Q: The target is a bacterial ABM domain-containing protein: MTVSVLLEGTLKDGERDGFTALLTEKFKLTKTFDGFQTIDLTYNVEDPNNWVITELWDSKEDYEKYLKFRQEDGTLDDVASVCASGPSVRIFDIVDTSS
The starting binder is a nanobody, numbered sequentially: QVQLVESGGGLVQPRGSLRLSCAASGFTISNAIVSWYRQAPGKEREMVSTIIISSDDTNYSDSVKGRFTISRDNAKNTVYLHMNSLKPEDTAVYYCNALGENGFPWGQGTQVTVSS

The predicted pose of the binder on its target:
Amino acid sequence: MTVSVLLEGTLKDGERDGFTALLTEKFKLTKTFDGFQTIDLTYNVEDPNNWVITELWDSKEDYEKYLKFRQEDGTLDDVASVCASGPSVRIFDIVDTSS
Amino acid sequence: QVQLVESGGGLVQPRGSLRLSCAASGFTISNAIVSWYRQAPGKEREMVSTIIISSDDTNYSDSVKGRFTISRDNAKNTVYLHMNSLKPEDTAVYYCNALGENGFPWGQGTQVTVSS
């Protein structure tokens, strides 16, 4: 049911502050989507241009509807324009390892 | 090599029909979100249609809704844009792209010209 999502890429030099600001603004609407649980923008401690957005959603279908919205509103094009590589996306089932 | 190739464009009369193809090679489109865009001379690129391949969830811009249909053929690793009731204002270069595990590749485009 709940899925873990990794959306990832590497920024062109000098784009990190603008990228962070863009996503800070975009994530305001993201939090209102059906099935949304959590979203974090992370940067690789060994490569400051390498980013991963980690997310939890109620289902793969809920996340894919949201991702399609972001492609349609031009956000994915904006993200791609500041990346040296990516974006790319992987969606994972969560396995309970707490016991 | 990850690649998308558009084909099927050409010159067509008003109210005519065309089918565009977006063929993927080097990856499988099964978990991708595939979109068609178009760009007319002197205009910005605009979204035409989008499909979530895994669920067949589709969307269309208002300018093409009811006239164009997006579809897929998994056996051919291809997405189609069926264009009906074509108008001169549909004249543009049509591009496809895909978002998935293999990044965000774009095709090179195929020209559609609707004669006036």
How does it sit?

A: Every structure and binding effect here is computed, not measured. CDR1 and CDR2 lie against the target's helix around Lys68, while CDR3 reaches its strand at Val89. Each step mutates the best design so far, the parent.

Q: Binder Glu101 rests against target Arg90, and Gly103 grazes Pro87 and Ser88. Should I worry about E101W with G103Q?

A: Yes, predicted binding falls sharply. No reliable complex emerges. Lost charge pairing or added bulk could be responsible, but the mutations can't be separated.

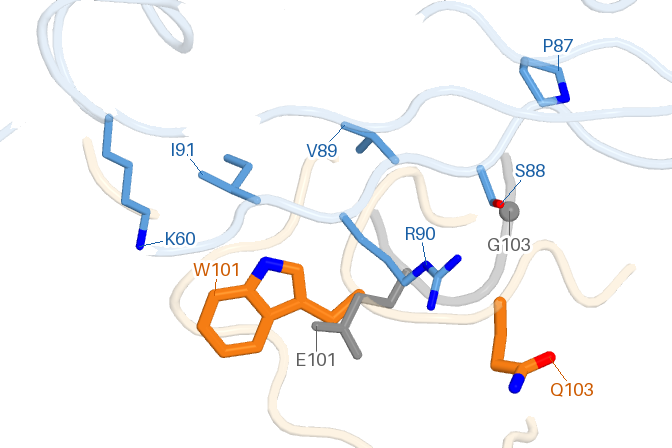
E101W and G103Q near target Pro87 to Arg90, with old side chains gray, new ones orange and target residues blue. These views use one predicted model apiece and draw its polar contacts as dashes; the discussion ignores those that don't recur across predictions.

Q: CDR3's Phe104 touches target Gln71, Leu76, Ala80 and Pro87. Does F104Y improve binding?

A: Yes, in the prediction, and it joins the parent. Tyrosine keeps most of those contacts and hydrogen-bonds to Asp77 and, backbone to backbone, Pro87. A hydroxyl-bearing ring probably suits this greasy patch with an acidic rim.

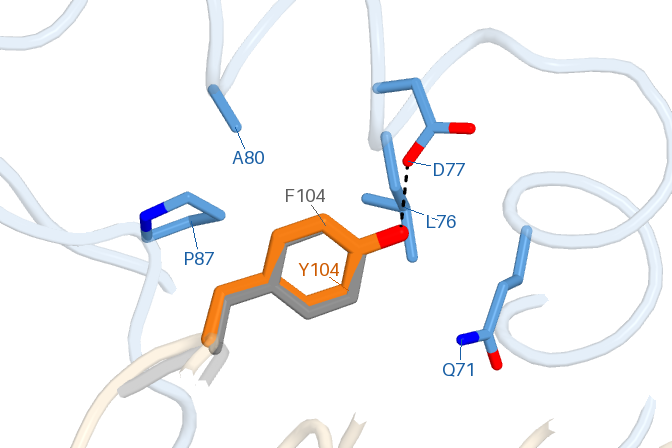
F104Y among target Gln71, Leu76, Asp77, Ala80 and Pro87.

Q: CDR1's Ile33 leans on target Leu67. Can I order I33N without losing binding?

A: No, expect a large drop. The binder's placement becomes uncertain, perhaps because a polar amide covers leucine poorly.

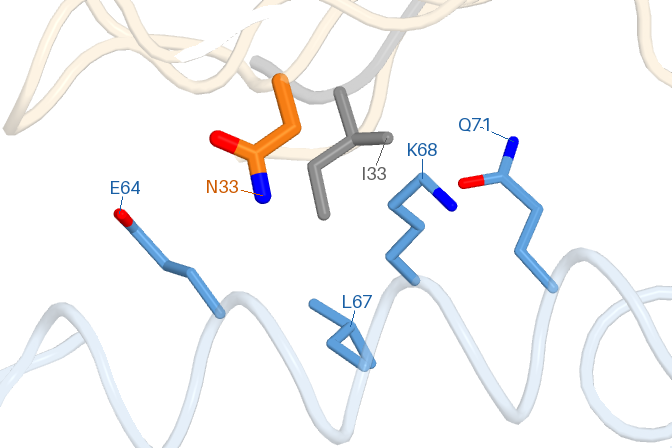
I33N near target Leu67 and Lys68.

Q: CDR2's Thr58 only brushes target Lys68. Evaluate T58V.

A: Predicted affinity is about the same, so the parent stays. Binder Asn31 gains a hydrogen bond to target Lys60, but valine remains just as peripheral, which may explain the indifference.

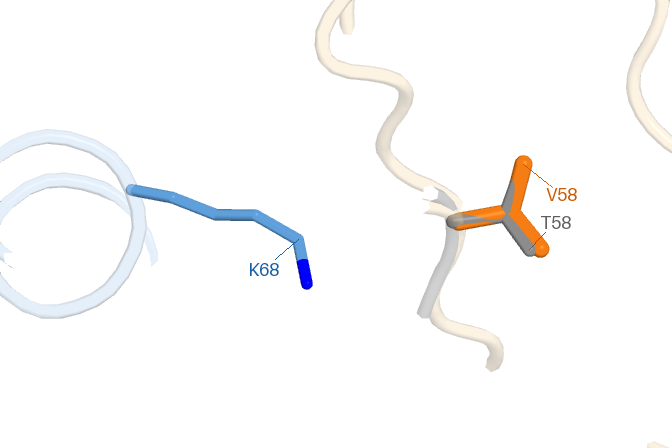
T58V beside target Lys68.

Q: CDR3's Gly100 makes a backbone hydrogen bond with target Val89. True or false: G100F strengthens binding.

A: False; modelled binding is far weaker. No convincing arrangement appears. Pairing with this strand may need glycine's compactness or flexibility.

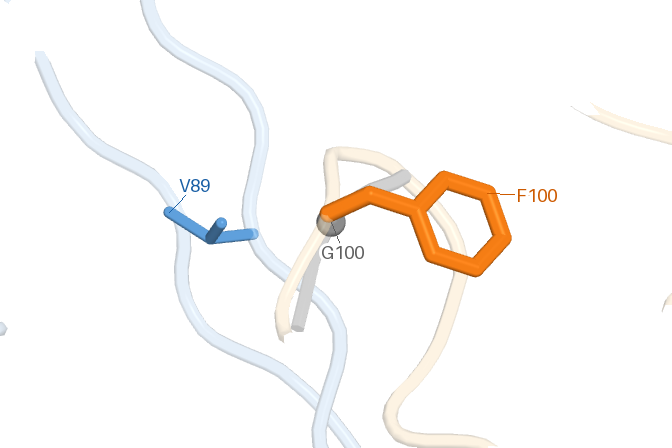
G100F beside target Val89.

Q: Binder Ile33 contacts target Leu67, and Gly103 skims Pro87 and Ser88. Might I33F with G103S wreck binding?

A: Yes, the prediction is much worse. The complex is poorly defined. A ring might crowd the helix, or serine might disturb CDR3; neither is tested alone.

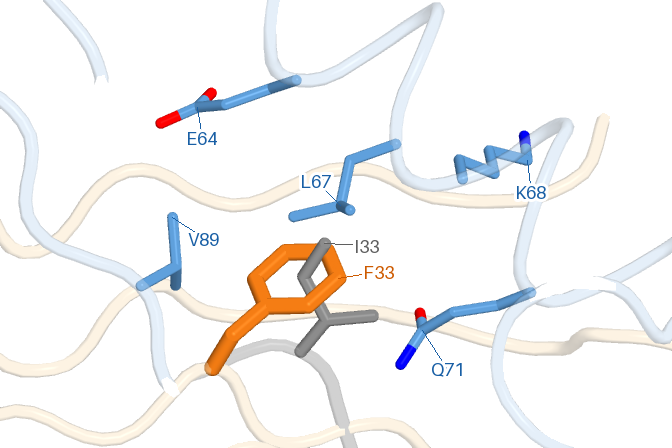
I33F near target Leu67, Lys68 and Gln71.

Q: Binder Asn97 hydrogen-bonds to target Gln71, and Gly100 to Val89's backbone. Does N97R with G100Y help?

A: No, computed binding is far worse. The binder finds no dependable position. Tyrosine may repeat phenylalanine's trouble at 100, leaving arginine's effect unknown.

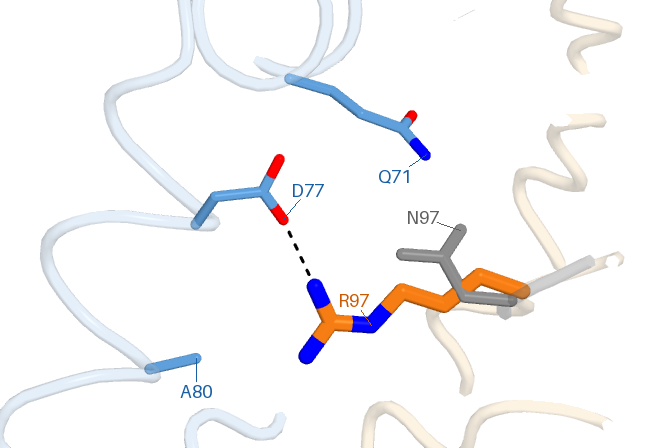
N97R near target Gln71, Asp77 and Ala80.

Q: CDR2's Asp57 forms a salt bridge with target Lys68. Is D57K safe to order?

A: No, binding is expected to plunge. No trustworthy fit remains, plausibly because repulsion replaces attraction.

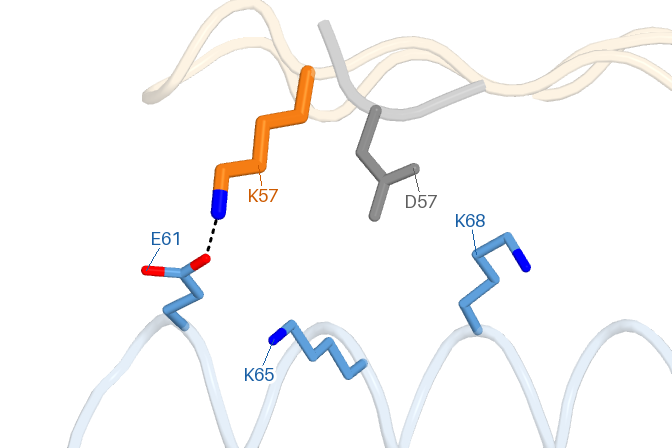
D57K near target Glu61, Lys65 and Lys68.

Q: CDR3's Leu99 nestles against target Leu67, Leu76 and Pro87. What does L99F do to affinity?

A: Predicted affinity increases, and the mutation is kept. Phenylalanine retains those neighbors and reaches Leu7, Ser88 and Val89, though binder Tyr104 stops resting on Pro87. The ring seems to fill the hydrophobic space between helix and strands better.

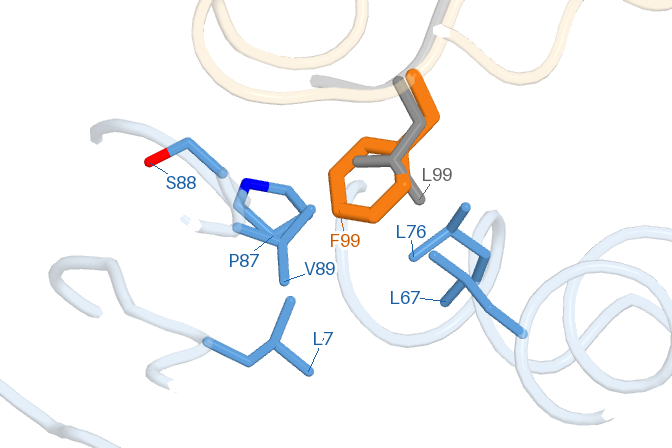
L99F among target Leu7, Leu67, Leu76, Pro87, Ser88 and Val89.

Q: Back to binder Asp57, paired with target Lys68. True or false: D57G strengthens binding.

A: False; it is predicted to weaken greatly. Again the placement is unreliable. Glycine adds no repulsion, so losing the salt bridge may be enough, though it could also loosen the loop.

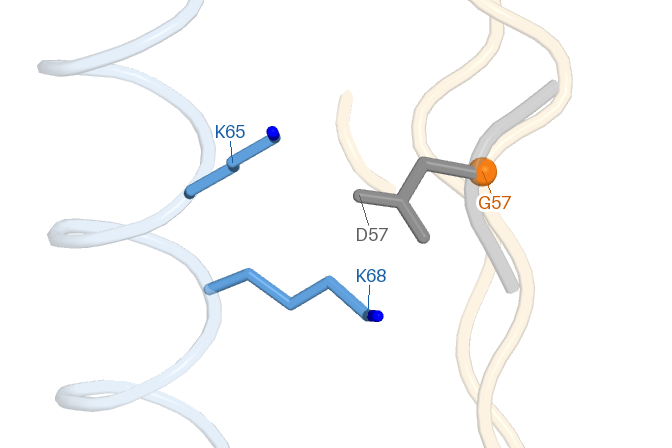
D57G laid onto the earlier design's pose, near target Lys65 and Lys68.

Q: Binder Gly100 pairs with target Val89's backbone. Should G100T worry me?

A: Yes, binding is predicted to worsen. Threonine keeps the bond and binder Tyr104 regains Pro87, but binder Glu101 loses its own backbone bond to Val89. A side chain here may distort the pairing.

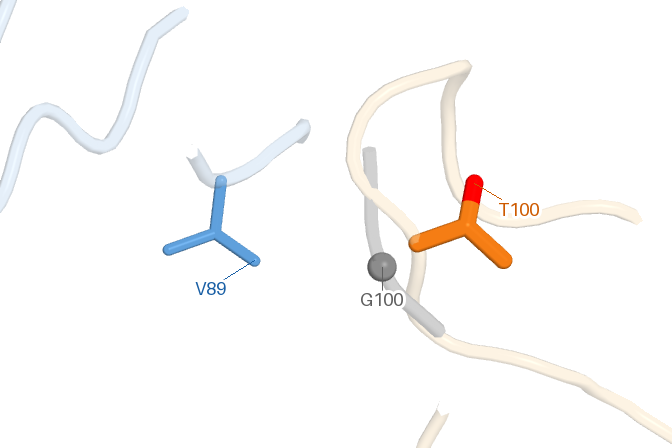
G100T beside target Val89.

Q: In CDR2, Thr50 touches target Lys68 and hydrogen-bonds to Glu72, while Ile53 has no lasting contact. Does T50V with I53V improve binding?

A: Yes, by prediction, and both carry forward. Val50 trades the hydrogen bond for close contact with Glu72, and binder Tyr104 now touches and hydrogen-bonds to Gln71. Valine may suit the carbon stretches of Lys68 and Glu72. Val53 stays off the target, but neither mutation can be credited alone.

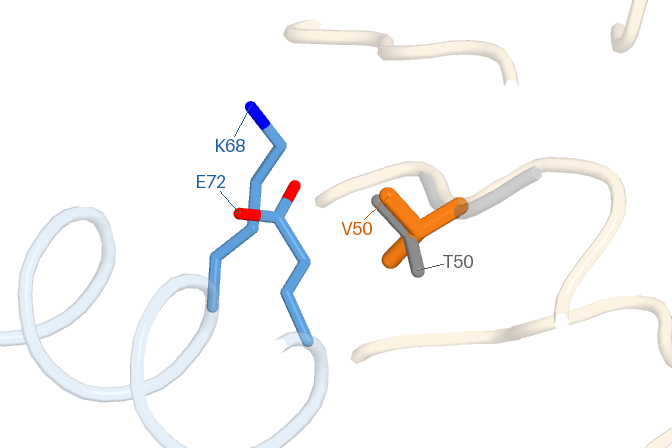
T50V against target Lys68 and Glu72.

Q: Binder Ser54 hydrogen-bonds to target Lys60 and Glu64, and Gly100 to Val89. Can I safely order S54Y with G100A?

A: No, modelled binding drops steeply. Tyr54 lies against Lys60 with neither hydrogen bond, while Ala100 keeps its backbone bond. Binder Asn31 picks up Lys60, and Tyr104 picks up Pro87. Serine's lost bonds may matter, but alanine could share the blame.

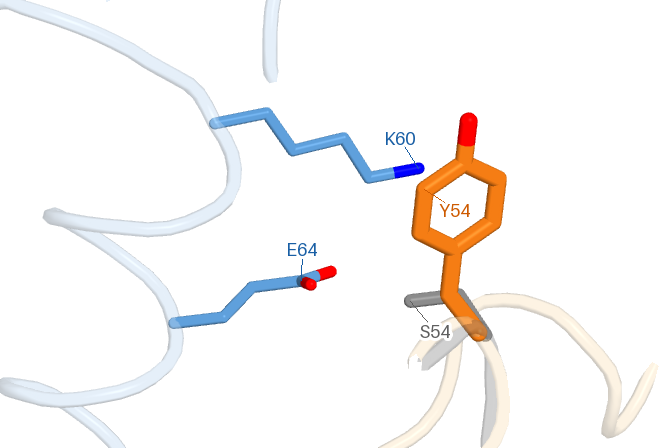
S54Y near target Lys60 and Glu64.

Q: Binder Gly100 still bonds to target Val89. Evaluate G100F on the current parent.

A: Predicted affinity decreases, less severely than before. This time the complex holds, backbone bond included. The contacts don't explain the loss, though loop strain is possible.

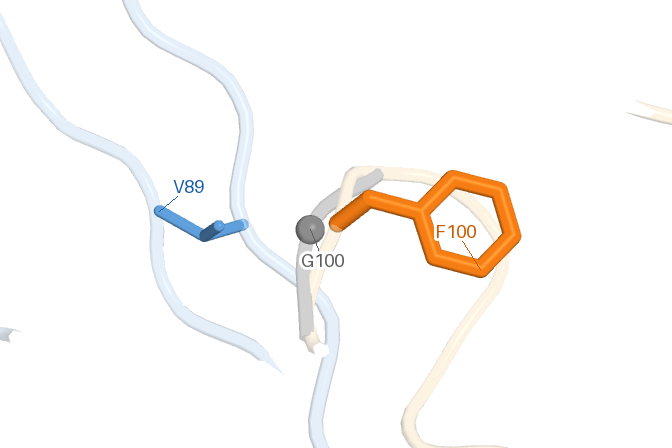
G100F next to target Val89.

Q: CDR1's Ser35 hydrogen-bonds to target Gln71. True or false: S35I strengthens binding.

A: False; computed binding is much weaker. Isoleucine touches Gln71 without a hydrogen bond, and binder Met47 loses contact with it. That amide probably needs a small polar partner here.

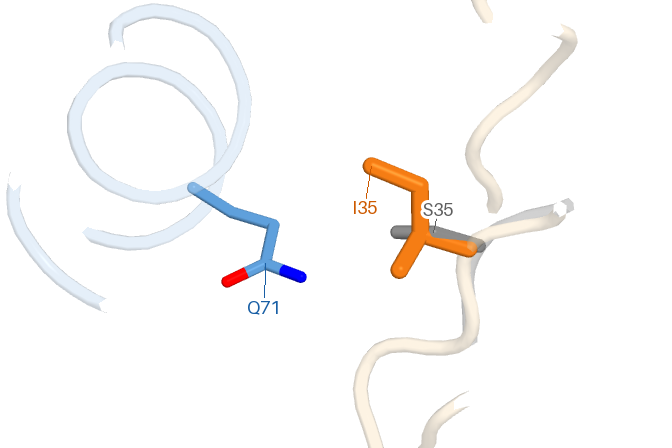
S35I beside target Gln71.

Q: Binder Phe99 touches target Leu7, Leu67, Leu76 and Pro87 through Val89. Could F99Y hurt binding?

A: Yes, predicted binding declines. Tyrosine loses Leu7, although binder Thr58 and Tyr104 gain hydrogen bonds to target Lys68 and Asp77. The hydroxyl probably fits poorly in such nonpolar surroundings.

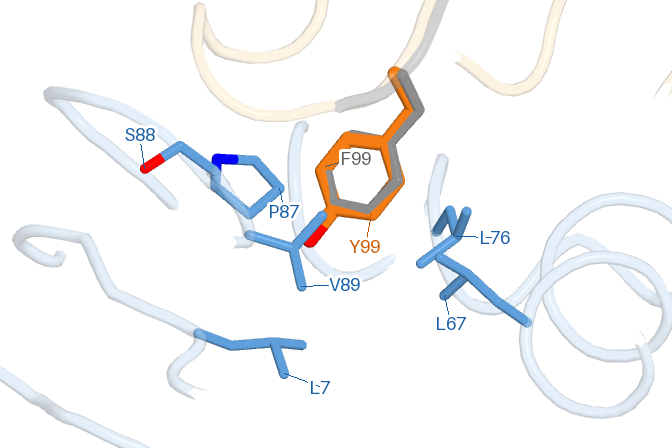
F99Y among target Leu7, Leu67, Leu76, Pro87, Ser88 and Val89.

Q: Which design comes out best?

A: The one carrying F104Y, L99F, T50V and I53V, with a confidently modelled interface and far better predicted binding than the start: QVQLVESGGGLVQPRGSLRLSCAASGFTISNAIVSWYRQAPGKEREMVSVIIVSSDDTNYSDSVKGRFTISRDNAKNTVYLHMNSLKPEDTAVYYCNAFGENGYPWGQGTQVTVSS

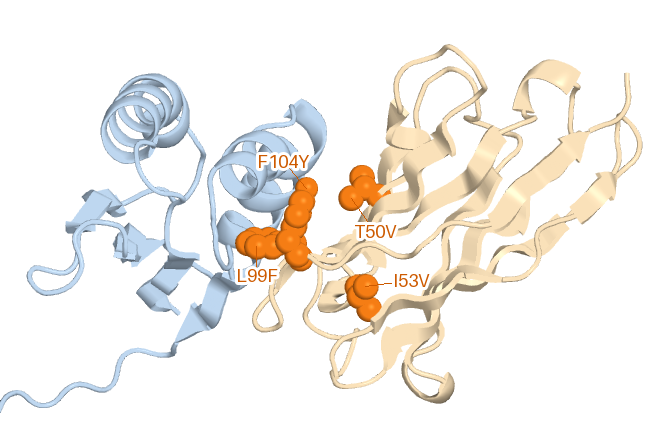
The final complex, target pale blue and binder pale orange, with side chains that differ from the start as orange spheres.

Q: What does this target want from a binder?

A: The predictions favor two rings in CDR3: Phe99 in the hydrophobic space by target Leu7, Leu67 and Leu76, and Tyr104 where it can hydrogen-bond to Gln71 and Asp77. Between them, Gly100 and Glu101 pair with Val89's backbone.

Along the target's helix, they favor nonpolar Ile33 over Leu67, small polar Ser35 at Gln71, and acidic Asp57 opposite Lys68. Val50, Val53 and Ser54 also belong to the best design, though those positions only ever change in pairs.

They disfavor replacing Gly100, removing or reversing the charge at 57, an amide at 33, hydrophobic bulk at 35, and a hydroxyl on the ring at 99.